# Fitting a nanobody to a bacterial copper chaperone

The surface this nanobody covers on a copper chaperone from a Saprospiraceae bacterium is a helix lying beside a β-strand, with charged side chains around a partly hydrophobic centre. Every structure and outcome here comes from prediction, and real binding may differ.

Target: MTATTEILVFKTDIGSPEAGKRLEPFLAALPAVLRWTVDCDDVDCVLRVEVSERLDPKRIIEQVAAAGFSCEELT

Starting nanobody: QVQLQESGGGLVQAGDSLRLSCAASGRTFSISLMGWFRQAPGKEREFVAGIDWSDGITHYADFVKGRFTISRDNVKNTVYLQMNSLKPEDTAVYYCAAIAIRDRGRPYEPIVYWGQGTQVTVSS

Predicted starting complex, target first:
């Protein structure tokens, strides 16, 4: 079975993998979220989120903000 | 890949207790966090409780209010949810979730795994 996935990309202020660990319960709360990475060496601290179906990027922005980070979609 | 198996659900009366269990199996990665979510009919899935696998620190949703306790057995890769003073509002399918990370030379890339769910029904 082939599933459609999408990649959503965000600029954040997540500065380390340790800080990024705070995202885990917030992103897991979105059932469509499959996995993510944070590039802490990037000046934009890019968060890359893979989702199993279309997800409004605002949902991810809200959860990242709830975890205590800034977050905006990159285009 | 990780597989999660829940157990312990059932039908109970208000005020009763239940204990849910979830065992993780699989190889080639480390568990970062395990926890419980629930979904009542017509509602979105919501966080209940979680435990950080590295330091054992627990997190609870506000509605838990001390009625539920999450715990773990590191040797068995198992998480438990002790649910006390159950209310009809707690009726839901309870899902185990695990966040796993591959250990080798990669950027930090958490992956979410879900169990199949176990029904908890609380009658008055």
């Amino acid at each position: 079975m082939t599933a459609t996935t999408e990649i959503l990309v965000f600029k954040t202020d997540i500065g380390s993998p340790e800080a990024g660990k705070r995202l885990e319960p917030f992103l897991a709360a979105l059932p469509a979220v499959l996995r993510w990475t944070v590039d802490c060496d990037d000046v934009d601290c890019v968060l890359r989120v893979e989702v199993s179906e279309r997800l409004d990027p605002k949902r991810i922005i809200e959860q990242v903000a709830a975890a205590g980070f800034s977050c905006e979609e990159l285009t | 890949q990780v597989q999660l198996q829940e157990s312990g659900g059932g039908l109970v009366q208000a005020g009763d207790s239940l204990r849910l269990s979830c065992a993780a199996s699989g190889r080639t990665f480390s568990i970062s966090l395990m926890g419980w979510f629930r979904q009542a009919p017509g509602k979105e899935r919501e966080f209940v409780a979680g435990i950080d696998w590295s330091d054992g620190i627990t997190h609870y949703a506000d509605f838990v209010k001390g009625r539920f306790t999450i715990s773990r057995d590191n040797v068995k890769n198992t998480v438990y949810l002790q649910m006390n003073s159950l209310k009809p509002e707690d009726t839901a399918v309870y899902y185990c979730a695990a966040i796993a990370i591959r250990d080798r030379g990669r950027p930090y890339e958490p992956i979410v795994y879900w169990g199949q769910g176990t029904q908890v029904t609380v009658s008055s």

Numbering is sequential along each chain, with no antibody scheme applied. Mutations are always in the binder, and each round is compared with the running best, initially the starting nanobody.

## Round 1: I101V + P110A

In the binder's CDR3, I101 grazes target E24, while P110 rests on target W36 and shares a backbone hydrogen bond with it. What does trimming both do?

Result: The variant is expected to be a stronger binder and becomes the running best. A110 keeps both W36 contacts, and binder Y108 gains packing and a backbone bond with target V38. Removing proline may let the loop settle along the strand, though the mutations cannot be separated.

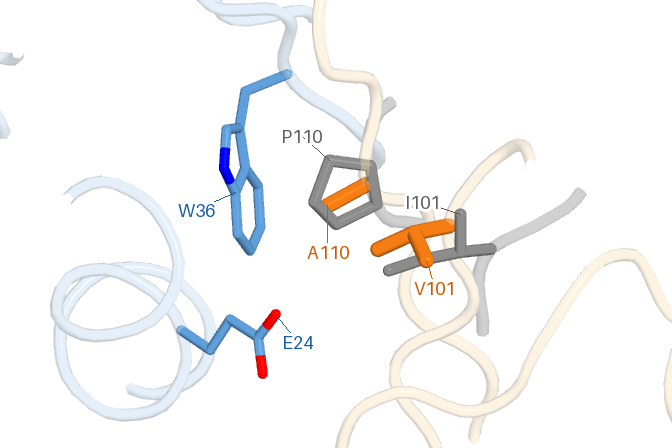
P110A and I101V near target W36 and E24, with old side chains gray, new ones orange and target residues blue. Here and below, any dashes link polar atoms that lie close in one sampled model; the description keeps to bonds found in a majority of the models.

## Round 2: S32I + L33I + Y108N

In CDR1, S32 hydrogen-bonds to target E24 and L33 brushes it. Y108 also bonds to E24 and lies against target P17 and V38. How do two isoleucines and an asparagine fare?

Result: A far weaker binder is expected, with no reliable placement on the target. Losing the ring and both hydrogen-bonding hydroxyls may explain it.

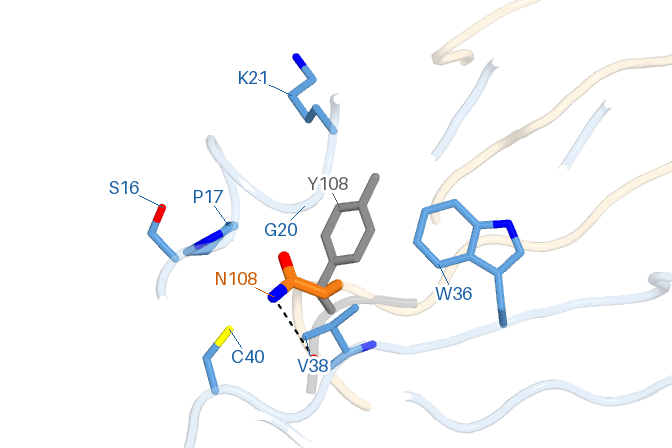
Y108N among target P17, G20, K21, W36 and V38.

## Round 3: S32A + D52S + I99K

S32 bonds to target E24, D52 in CDR2 forms a salt bridge with target K21, and I99 in CDR3 lies against target E24 and W36. What if the charges are rearranged?

Result: This is expected to be a much weaker binder, and its position is uncertain. Two polar links are removed, and lysine probably suits W36 less well than isoleucine.

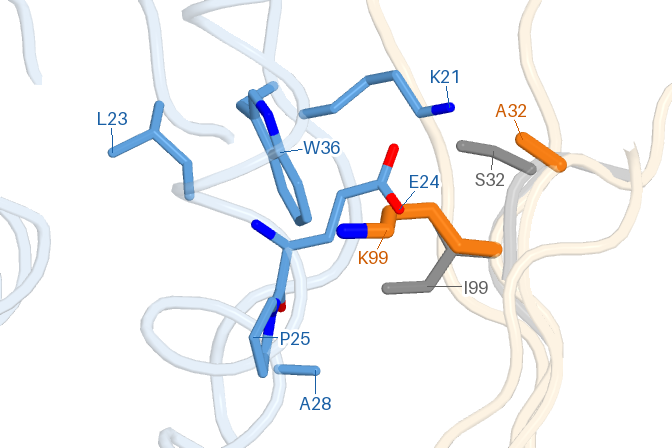
I99K and S32A overlaid on the earlier pose, near target K21, E24 and W36.

## Round 4: S32T + E109Y

S32 bonds to target E24, while CDR3's E109 pairs with target R35 and touches target T37. Can a ring replace a charge?

Result: The prediction is a weaker binder. T32 keeps its bond and Y109 packs against R35 and T37, so the missing salt bridge is the likely cost.

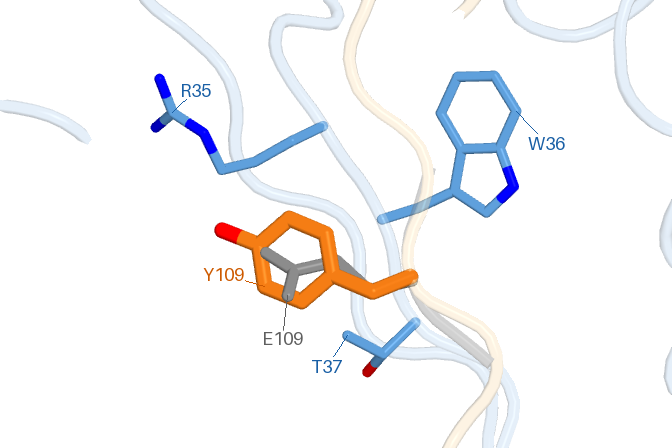
E109Y beside target R35, W36 and T37.

## Round 5: L33R + P107Y

L33 skims target E24, and CDR3's P107 sits on target T37 and D39. What do larger residues bring?

Result: Predicted binding is about the same, and the running best stands. R33 reaches target P25, Y107 keeps D39, and binder R106 gains a backbone bond with target C40. Binder Y108 loses its packing on target V38, perhaps offsetting these gains.

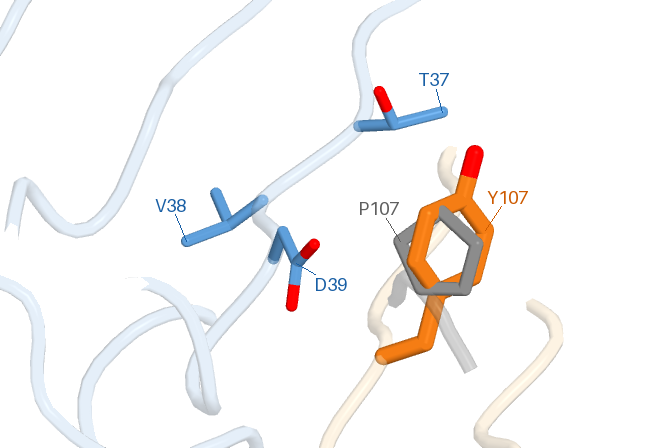
P107Y beside target T37, V38 and D39.

## Round 6: V101K + V112I

V101 hardly meets target E24. CDR3's V112 touches target W36 and shares a backbone bond with target L34. What happens when both grow?

Result: We expect a weaker binder. K101 finds no lasting partner, and I112 keeps the backbone bond but trades W36 for target A28. The extra carbon may fit poorly beside the tryptophan.

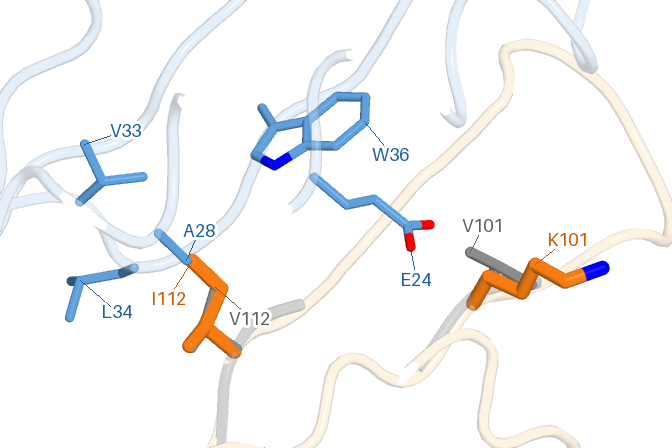
V112I and V101K near target E24, A28, L34 and W36.

## Round 7: S32D + D52T + Y108G

S32 and D52 engage target E24 and K21, while Y108 spans target P17, E24 and V38. What follows from moving the acid and deleting the ring?

Result: No dependable pose emerges, and a far weaker binder is expected. As in round 2, the space left by tyrosine is a plausible cause.

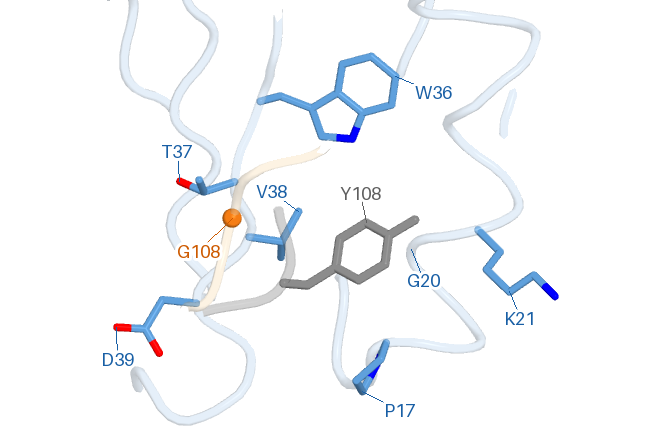
Y108G overlaid on the earlier pose, near target P17, G20, W36 and V38.

## Round 8: S32N + R106D

S32 bonds to target E24, and R106 in CDR3 forms a salt bridge with target D41. How do an amide and a reversed charge behave?

Result: The pair is expected to make a weaker binder. N32 still bonds to E24, but D106 puts a negative charge near D41, probably turning attraction into repulsion.

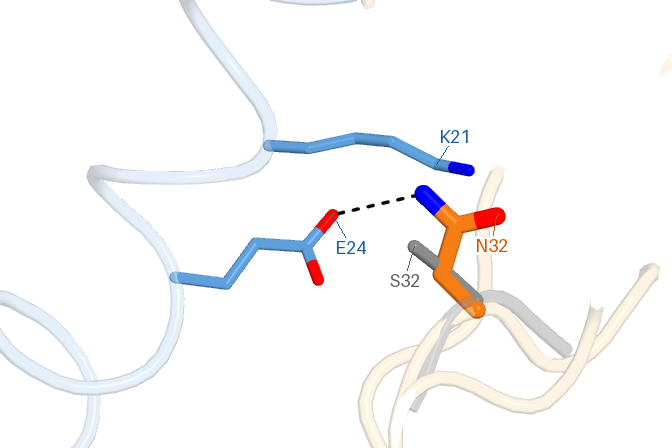
S32N beside target K21 and E24.

## Round 9: I99Y + Y108D + E109D

I99 touches target E24 and W36, Y108 covers target P17 and V38, and E109 pairs with target R35. What do a new ring and two aspartates do?

Result: Expected to be a much weaker binder, this variant has no trustworthy pose. Aspartate is probably ill suited to the tyrosine's largely nonpolar site, though any of the three could contribute.

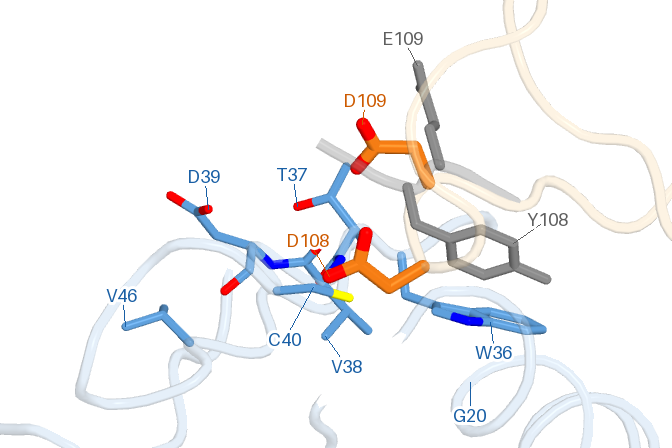
Y108D and E109D overlaid on the earlier pose, along target W36 to C40.

## Round 10: L33F + D103I + P107W

L33 grazes target E24, CDR3's D103 has no steady partner, and P107 touches target T37 and D39. What do three hydrophobic replacements offer?

Result: A stronger binder is expected, and it becomes the running best. F33 covers target E24 and P25, I103 reaches target P17, and W107 lies on D39. Binder R106 adds bonds to the backbone of target G15 and C40. Broader coverage probably helps, but no mutation is isolated.

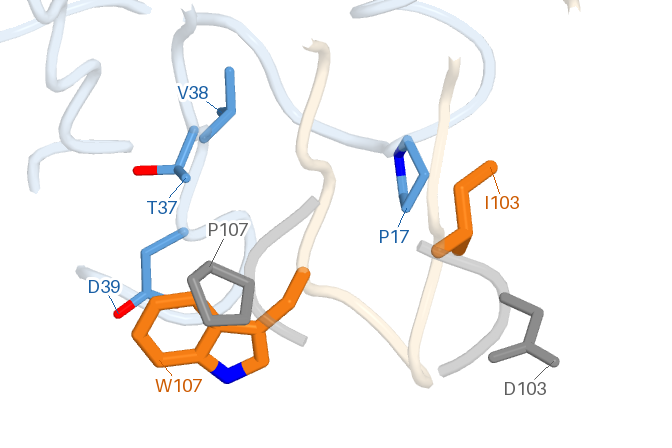
P107W and D103I near target P17, T37 and D39.

## Round 11: A110V + V112I

A110 and V112 both touch target W36 and form backbone bonds with the strand. What does added bulk do here?

Result: The prediction is a far weaker binder. The backbone bonds survive, but I112 moves to target V33, and binder I99 also loses W36. Crowding around the tryptophan is the likely explanation.

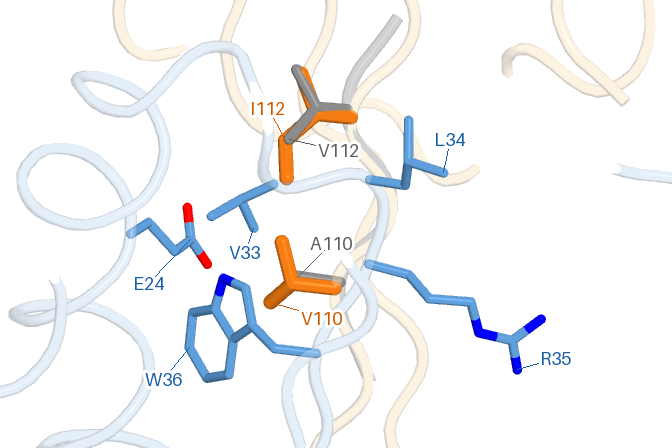
V112I and A110V near target V33, L34 and W36.

## Round 12: F33L + I99Y + V101A

F33 covers target E24 and P25, I99 touches target E24, A28 and W36, and V101 brushes E24. What if the ring moves from position 33 to 99?

Result: This is expected to be a much weaker binder. L33 keeps only P25. Y99 bonds to the backbone of target L27 and A28, but both it and binder V112 lose W36, suggesting disrupted central packing.

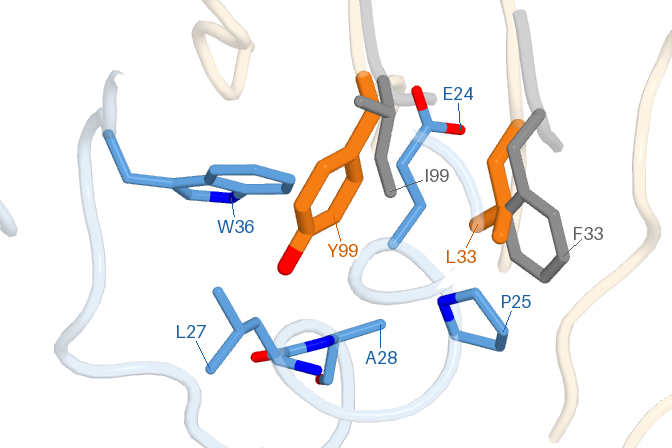
I99Y and F33L near target E24, P25, A28 and W36.

## Round 13: V101I + Y108F + A110G

V101 skims target E24, Y108 bonds to it while wedged between helix and strand, and A110 rests on target W36. How much do a hydroxyl and a methyl matter?

Result: A binder of similar strength is expected, so the running best stays. I101 packs on E24, and G110 keeps only its backbone bond. F108 loses the E24 bond but reaches target I14, L23 and C40, which may compensate.

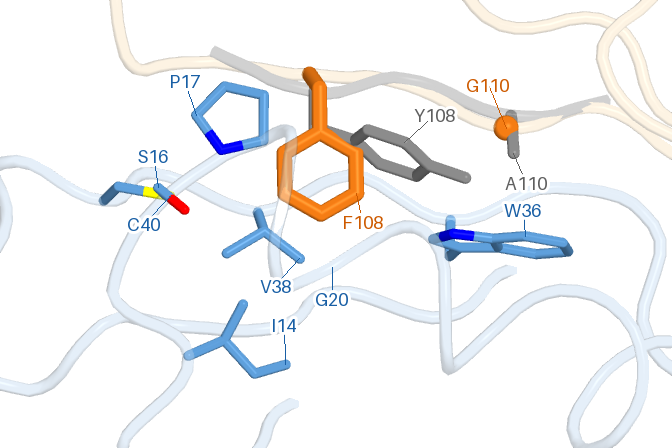
Y108F and A110G near target I14, P17, W36 and V38.

## Round 14: I99Y + V101K + W107G

I99 touches target E24, A28 and W36, V101 grazes E24, and W107 covers target D39. What comes of redistributing their bulk?

Result: We expect a far weaker binder. Y99 retains W36 this time, so losing that contact cannot explain every poor result with tyrosine. G107 abandons D39, and binder S32 and Y108 lose contacts, hinting at a shifted fit.

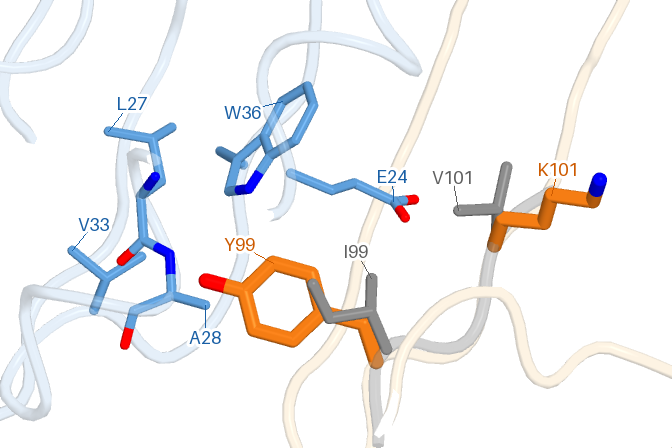
I99Y and V101K near target E24, A28 and W36.

## Round 15: Y108F + A110G

Y108 bonds to target E24, and A110 touches target W36. How does this pair behave without V101I?

Result: Predicted strength is again essentially unchanged, and the running best stays. F108 keeps its backbone bond with target V38, as G110 does with W36. Comparison with round 13 suggests V101I matters little.

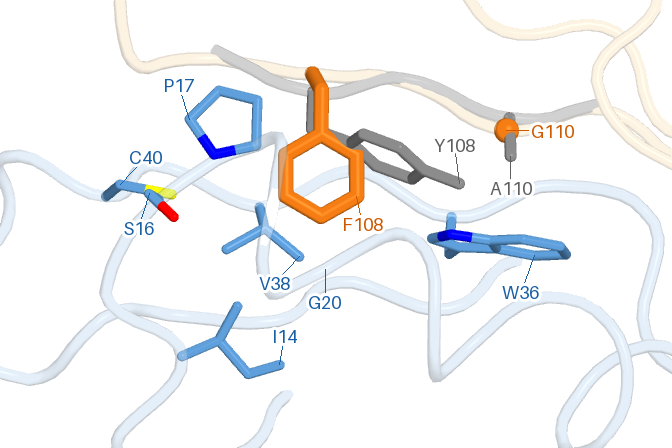
Y108F and A110G beside target P17, G20, W36 and V38.

## Round 16: S32N + S54R

S32 now bonds to target K21 and E24, while CDR2's S54 barely reaches K21. What does arginine do beside these opposite charges?

Result: A weaker binder is expected. R54 pairs with E24 but sits near the positive K21, which loses its links to binder positions 32 and 52. Those costs probably outweigh the new salt bridge.

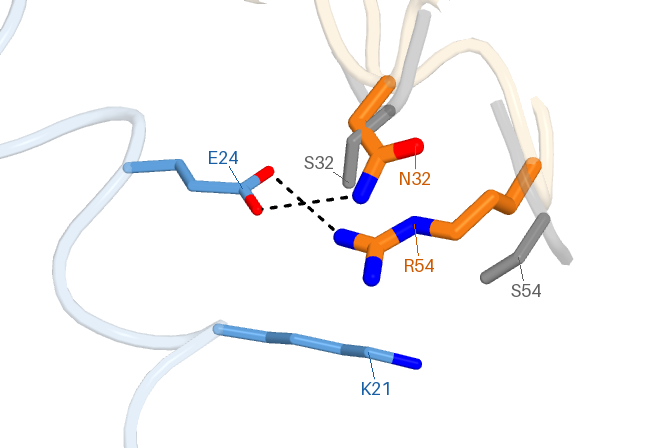
S32N and S54R beside target K21 and E24.

## Round 17: S32D + D52Y

S32 bonds to target K21 and E24, and D52 forms a salt bridge with K21. What if the acid moves and a ring takes its place?

Result: The variant is expected to be a stronger binder and becomes the running best. D32 takes over the salt bridge, despite lying near the negative E24. Y52 packs on K21 and bonds to its backbone. The two probably cooperate, gripping both the lysine's charge and its hydrocarbon stem.

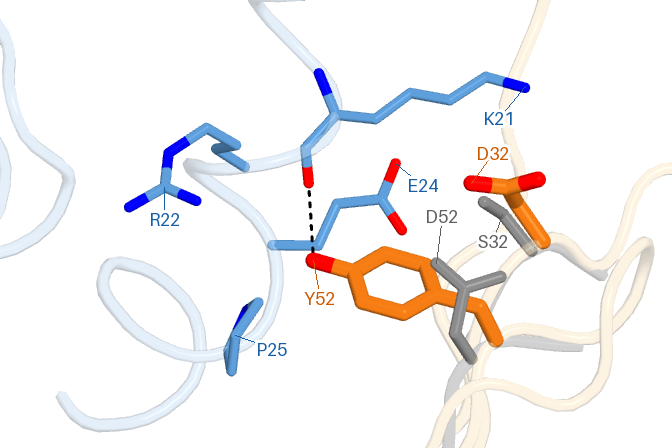
S32D and D52Y near target K21, E24 and P25.

## Round 18: F33N + I99S + A110I

F33 covers target E24 and P25, I99 touches target E24 and W36, and A110 rests on W36. What do two polar residues and a larger hydrophobic one do?

Result: A much weaker binder is predicted, without a convincing pose. Lost packing and crowding at W36 could both contribute.

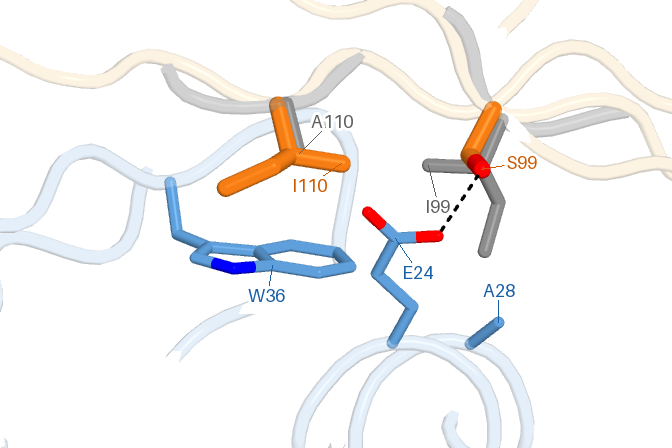
A110I and I99S near target E24, A28 and W36.

## Round 19: H59V + I99K + Y108A

CDR2's H59 has no lasting target contact, I99 touches target E24 and W36, and Y108 lies between helix and strand. How does this combination fare?

Result: It is expected to be a far weaker binder and cannot be placed reliably. The changes at 99 and 108, which remove central packing, are the likelier causes.

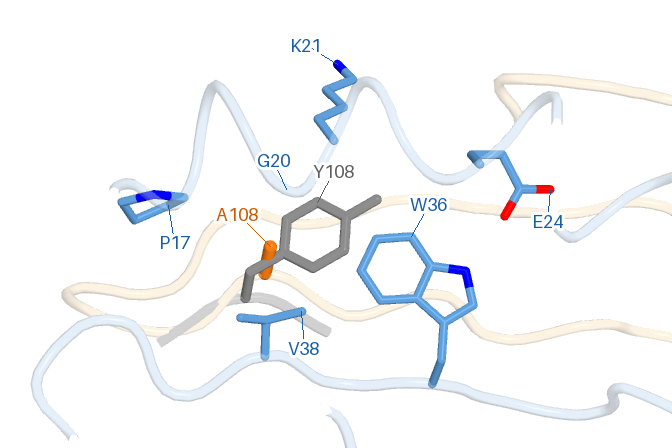
Y108A among target P17, G20, K21, W36 and V38.

## What this target wants

The overall best comes from round 17 and carries S32D + L33F + D52Y + I101V + D103I + P107W + P110A. It is expected to be a far stronger binder than the start, with a confidently modelled interface.

Final nanobody: QVQLQESGGGLVQAGDSLRLSCAASGRTFSIDFMGWFRQAPGKEREFVAGIYWSDGITHYADFVKGRFTISRDNVKNTVYLQMNSLKPEDTAVYYCAAIAVRIRGRWYEAIVYWGQGTQVTVSS

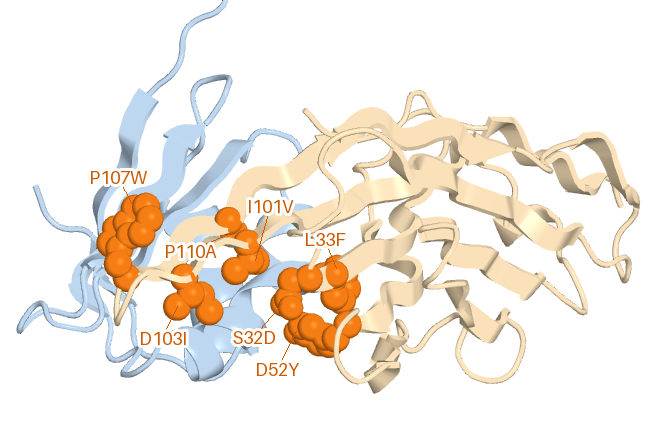
The final complex, with the target pale blue, the binder pale orange and mutated side chains as orange spheres.

The predictions favor a CDR3 that pairs its backbone with target L34, W36, V38 and C40. Binder position 108 needs an aromatic ring between helix and strand, with tyrosine or phenylalanine tolerated. Around target W36, they favor isoleucine at binder position 99, a small residue at 110 and valine at 112.

On the helix, they favor binder D32 with Y52 against target K21, and hydrophobic F33 and I103 over target P25 and P17. Along the strand, binder W107 covers target D39, while binder E109 and R106 complement target R35 and D41.

The predictions argue against removing the ring at binder position 108, replacing I99, enlarging 110 or 112, giving up the charges at 106 or 109, and placing arginine beside target K21. Because mutations always came in groups, these preferences are inferences, firmest where several rounds agree.